Biochemist: How does a protein grip a surface crowded with carboxylates, which are costly to strip of water? That is the problem at this site on a DUF302 domain-containing protein from unclassified Gammaproteobacteria. Our binder is a nanobody, numbered sequentially along its chain.

The target: MLFCLLPNSVLAENIDAQFKPLKTGGAWVYSVKAEFDDVKDSVVEAIESRGMVISYVSHAESMLARTASTIGGKVVYSDAEVLLFCKANLAHRLVEANPHNLVLCPYAMSVYALADEPARIYVGIRAPQTKVAEYRAVHDLLVGVIVEALAEQ

The starting nanobody: QVQLQESGGGLVQPGGSLRLSCAASGRGLSIYYLGWFRQAPGKGREFVASISWLDGSTDYTDSVKGRFTISRDNAKNTMYLQMNNLKPEDTATYYCARSRRSRPSRAESEYRHWGQGTQVTVSS

Structural biologist: All structures and binding outcomes here come from computation, not measurement. Each mutant is compared with the template, the best design so far. The starting nanobody has no reliably predicted binding mode.

Biochemist: Then its Ser30, in CDR1, has no contacts we can assign. Is S30P predicted to weaken or strengthen association?

Structural biologist: Weaken it. The mutant has no convincing placement either, so contacts cannot explain the difference.

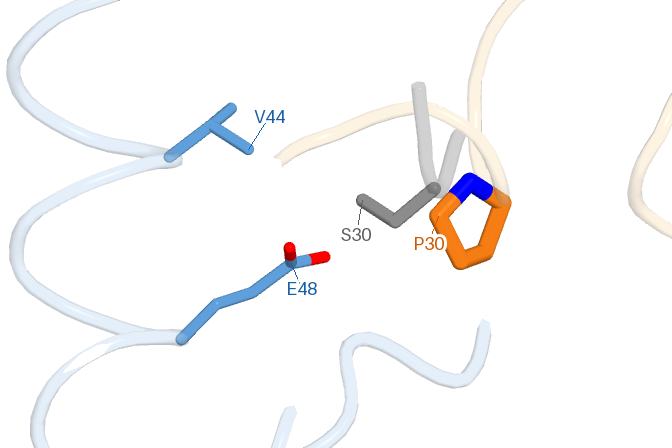
S30P near the target's Val44 and Glu48, with the old side chain gray, the new one orange and target residues blue. Each close-up shows one of several predicted models, with close polar atoms joined by dashes; some don't hold up in repeat predictions, and the text doesn't count them.

Biochemist: Next door, Ile31 likewise has no assignable partners. With I31V, is there a gain, a loss or no real change?

Structural biologist: A predicted gain, and this becomes the template. The binder now settles with Val31 against the target's Val44, Ile54 and Val57. Valine, one carbon smaller, probably fits this hydrophobic patch better.

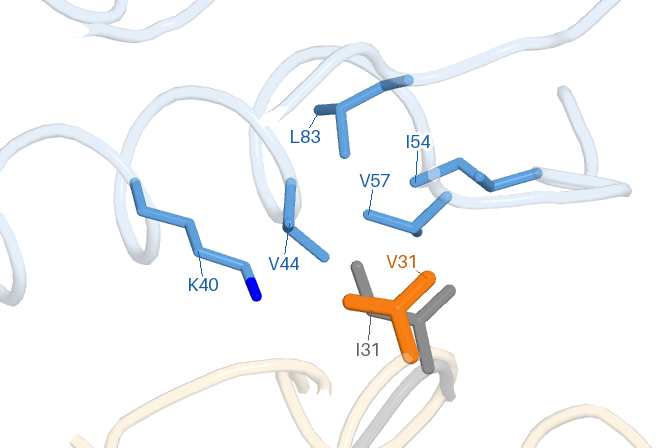
I31V with the target's Lys40, Val44, Ile54, Val57 and Leu83.

Biochemist: Gly28 in CDR1 just grazes the target's Glu48. Where does G28L land relative to the template?

Structural biologist: Below it, in the prediction. Leu28 finds no lasting partner, and the binder's Arg101 leaves the target's Phe36. The loop may need glycine's flexibility.

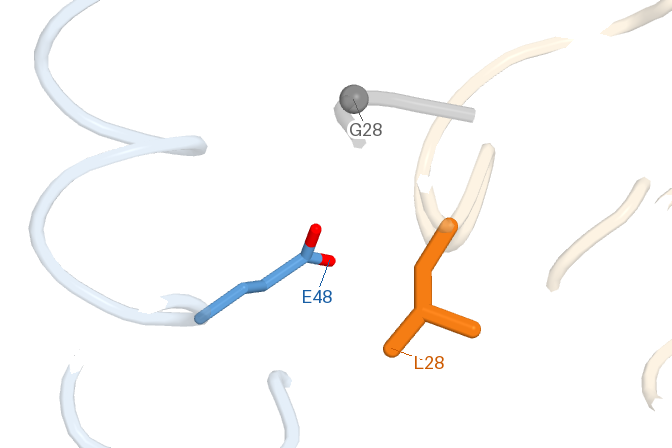
G28L near the target's Glu48, with the old binder laid onto the new pose.

Biochemist: In CDR3, Arg103 rests on the target's His59 and pairs with Glu61. Does R103D give the target a stronger partner?

Structural biologist: Yes, a stronger predicted partner, and we carry it forward. Asp103 stays against the target's His59, hydrogen-bonds to it through the backbone and also bonds to Ser62, despite the like charge of Glu81 nearby. The binder's Arg101 leaves the target's Phe36 and Asp37 and takes over Glu61. The binder's Arg100 and Arg27 gain salt bridges to the target's Asp79 and Glu152, respectively. Removing one arginine seems to let the others find better positions.

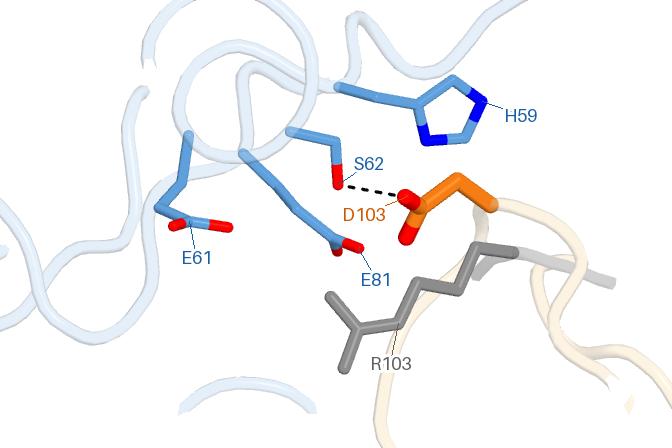
R103D with the target's His59, Glu61, Ser62 and Glu81.

Biochemist: Arg101 now bridges the target's Glu61 and Asp79 and hydrogen-bonds to the Ser78 backbone. Does R101S weaken or strengthen association?

Structural biologist: It is predicted to weaken it greatly, leaving no dependable binding mode. Serine presumably lacks the reach and charge to join those carboxylates.

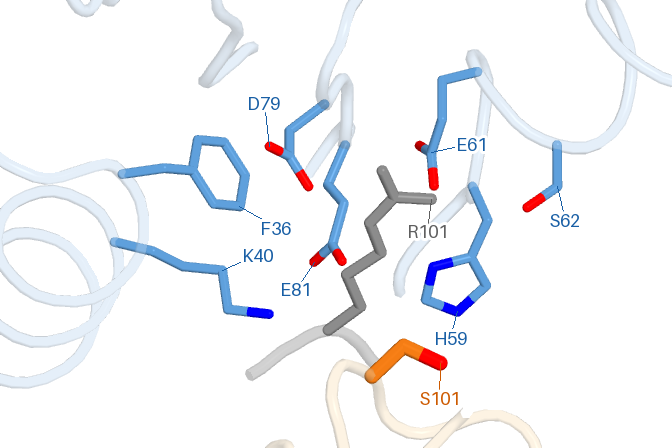
R101S with target residues including Glu61, Asp79 and Glu81.

Biochemist: Say we make S30T+L54F+R101I. The binder's Ser30 hydrogen-bonds to the target's Glu48, its Leu54 in CDR2 brushes target residues Ile54 through Val57, and Arg101 holds the same partners as before. Gain or loss?

Structural biologist: A large predicted loss, with no trustworthy placement. Losing Arg101 could be enough, given the serine mutant, but the three mutations cannot be separated here.

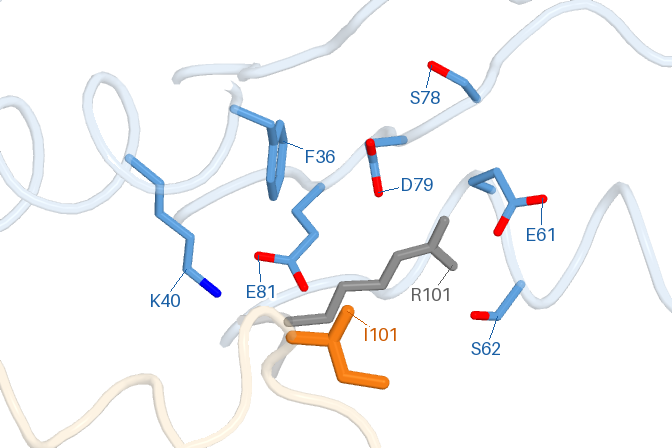
R101I with target residues including Glu61, Ser78 and Asp79, the mutant laid onto the earlier design's pose.

Biochemist: Arg100 in CDR3 lies against the target's Asp37 and forms a salt bridge with Asp79. Where does R100W land?

Structural biologist: Far below the template, as modelled, and without a settled position. A rigid, neutral indole is probably a poor substitute for a flexible cation between acidic residues.

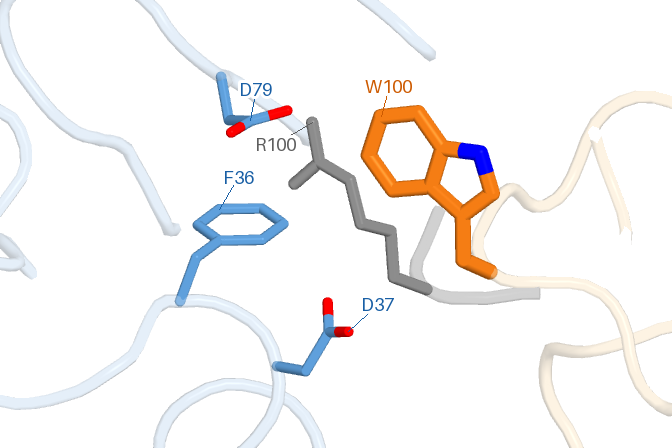
R100W with the target's Phe36, Asp37 and Asp79.

Biochemist: Back to Arg101 and its links to the target's Glu61, Ser78 and Asp79. Would R101Y make a stronger partner?

Structural biologist: No, a much weaker one is predicted, with no reliable binding mode. Tyrosine offers size and a hydrogen-bond donor, yet fares badly, as serine does. That points to arginine's charged guanidinium group as the missing ingredient.

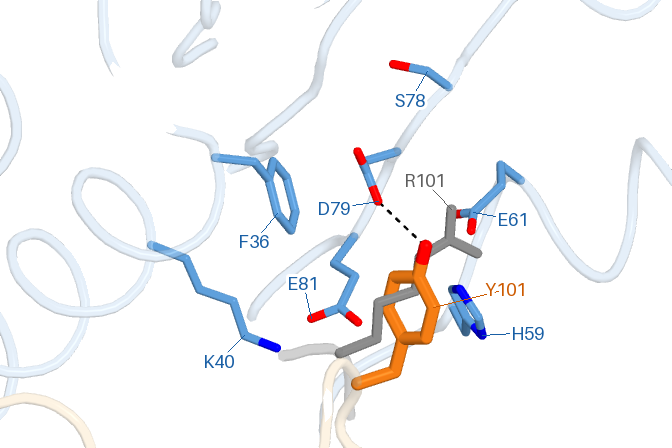
R101Y with target residues including Phe36, Glu61, Ser78 and Asp79.

Biochemist: Ser102 in CDR3 touches the target's Val57 and hydrogen-bonds to Lys40 and Glu81, the latter through its backbone too. What does S102Y do to association?

Structural biologist: It weakens it sharply in the model, and no clear placement survives. Serine seems to occupy a tight polar niche, where a ring would crowd its neighbours and put the hydroxyl too far out.

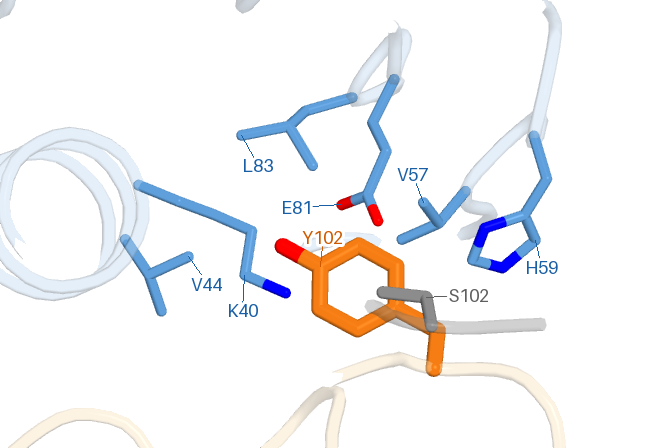
S102Y with target residues including Lys40, Val57 and Glu81.

Biochemist: Later in CDR3, Arg112 leans on the target's Asp37 and pairs with its charge. Is R112K a gain or a loss?

Structural biologist: A computed gain, making it the new template. Lys112 keeps the salt bridge, while the binder's Arg101 comes to rest against the target's Phe36 and Glu81. A small shift in the loop may help, though the contacts give no firm explanation.

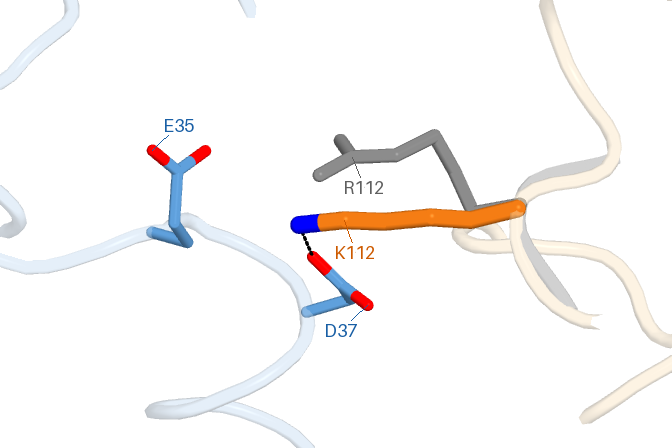
R112K with the target's Glu35 and Asp37.

Biochemist: Arg27 in CDR1 pairs with the target's Glu45 and Glu152. Where does R27K land?

Structural biologist: Below the template, by prediction. Lys27 keeps the bridge to the target's Glu152 but only lies against Glu45 and Asp41. Some binder contacts form elsewhere, while its Arg100 and Arg101 lose others. Lysine may span separate carboxylates less well in this setting.

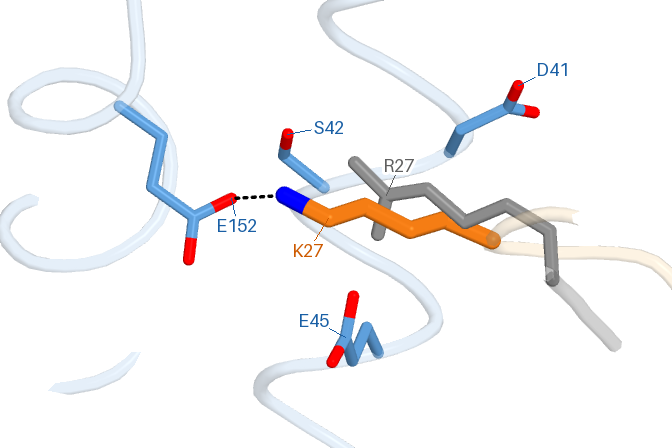
R27K with the target's Asp41, Ser42, Glu45 and Glu152.

Biochemist: Asp103 touches the target's His59 and bonds to Ser62, close to Glu81. Does the reversal D103R give a stronger partner?

Structural biologist: No, a weaker predicted one. Arg103 regains the target's Glu61, and other salt bridges appear along the helix bearing Asp37. But the binder's Arg27 loses the target's Glu152, and its Arg100 loses Asp79. Those very pairings arrived with Asp103, suggesting that where charges pair matters more than total positive charge.

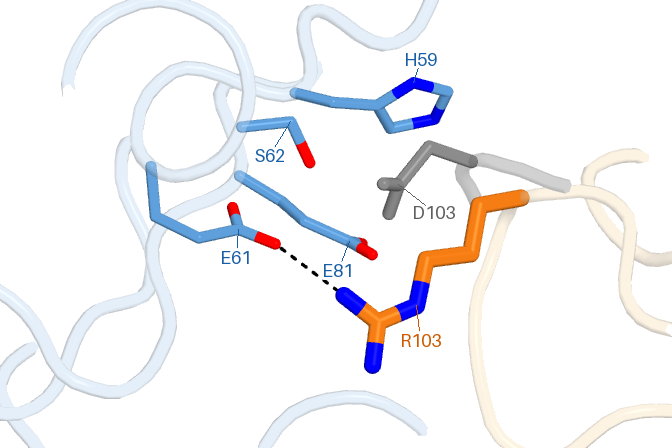
D103R with the target's His59, Glu61, Ser62 and Glu81.

Biochemist: Consider R27K+S99P+K112R. Arg27 pairs with the target's Glu45 and Glu152, Ser99 in CDR3 has no consistent contact, and Lys112 pairs with the target's Asp37. Is association weakened or strengthened?

Structural biologist: Greatly strengthened, the model predicts, so all three enter the template. Lys27 sits much as it did alone, and Pro99 only grazes the target's Asp37. Arg112 lies against the target's Glu35 and bridges Asp37 and Asp38. Elsewhere, the binder's Arg98 gains the target's Asp37, its Tyr32 meets Asp41, and its Arg100 makes a backbone hydrogen bond to Lys40. Proline might brace CDR3, since the other two choices were each less favorable earlier. But S99P is never tested alone, so the credit belongs to the combination.

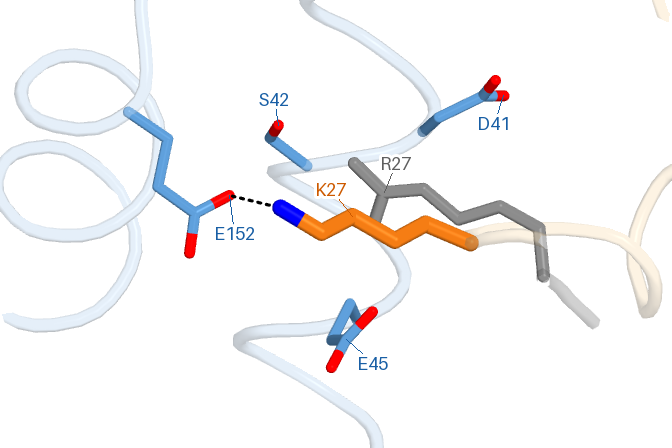
R27K, from the combined mutant, with the target's Asp41, Ser42, Glu45 and Glu152.

Biochemist: Gly28 now lightly touches the target's Asp41 and Val44. Would G28H bring a gain or a loss?

Structural biologist: A predicted loss. His28 lies against the target's Asp41, but the binder's Lys27 loses Asp41, Glu45 and Glu152. As with leucine, a bulky side chain here seems to unsettle contacts made by other residues.

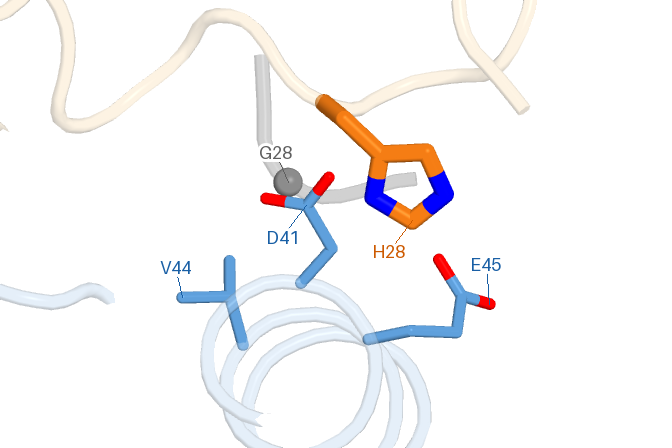
G28H with the target's Asp41, Val44 and Glu45.

Biochemist: Arg98, at the start of CDR3, bridges the target's Asp37 and Asp41. Where does R98D land?

Structural biologist: Far below the template in the prediction, with no credible binding mode. The charge reversal probably turns attraction into repulsion.

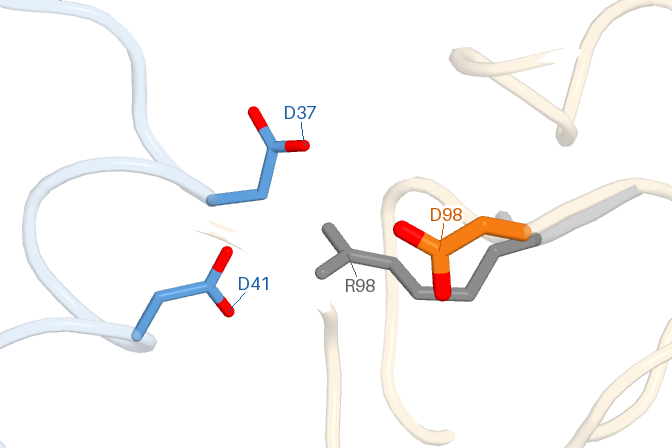
R98D with the target's Asp37 and Asp41, the mutant laid onto the earlier design's pose.

Biochemist: Which design comes out best overall?

Structural biologist: The one carrying R27K+I31V+S99P+R103D, with Arg112 restored. It is predicted to bind far better than the start, through a confidently modelled interface.

Its sequence: QVQLQESGGGLVQPGGSLRLSCAASGKGLSVYYLGWFRQAPGKGREFVASISWLDGSTDYTDSVKGRFTISRDNAKNTMYLQMNNLKPEDTATYYCARPRRSDPSRAESEYRHWGQGTQVTVSS

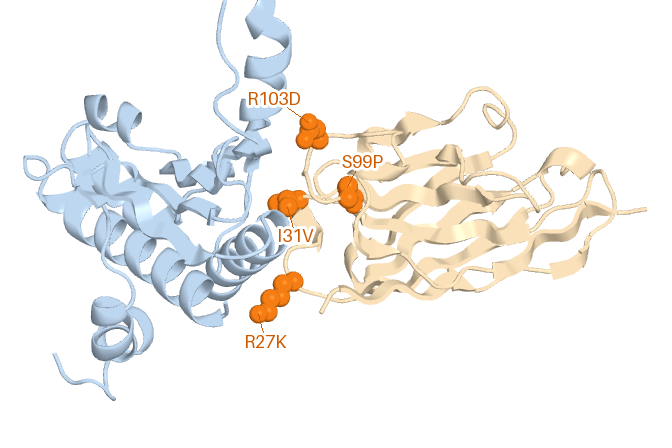
The whole final complex, with the target pale blue, the binder pale orange and side chains that differ from the start shown as orange spheres.

Biochemist: So what does this target want from a binder?

Structural biologist: The predictions favor well-placed positive charges, chiefly in CDR3. The binder's Arg98 serves the target's Asp37 and Asp41, its Arg100 serves Asp79, and its Arg101 serves Glu61 and Asp79. Binder positions 27 and 112 keep salt bridges with either lysine or arginine, and the better choice may depend on the rest of the design.

They also favor small side chains alongside those charges: Val31 on the hydrophobic patch, Ser102 between the target's Lys40 and Glu81, and Asp103 by its His59 and Ser62. The binder's Ser30, Tyr32 and His113 add hydrogen bonds, and Pro99 is worth keeping with the mutations that accompanied it. The predictions argue against bulk at binder positions 28 and 102, removing the positive charge at 98, 100 or 101, and assuming that another arginine, as at 103, must suit an acidic surface.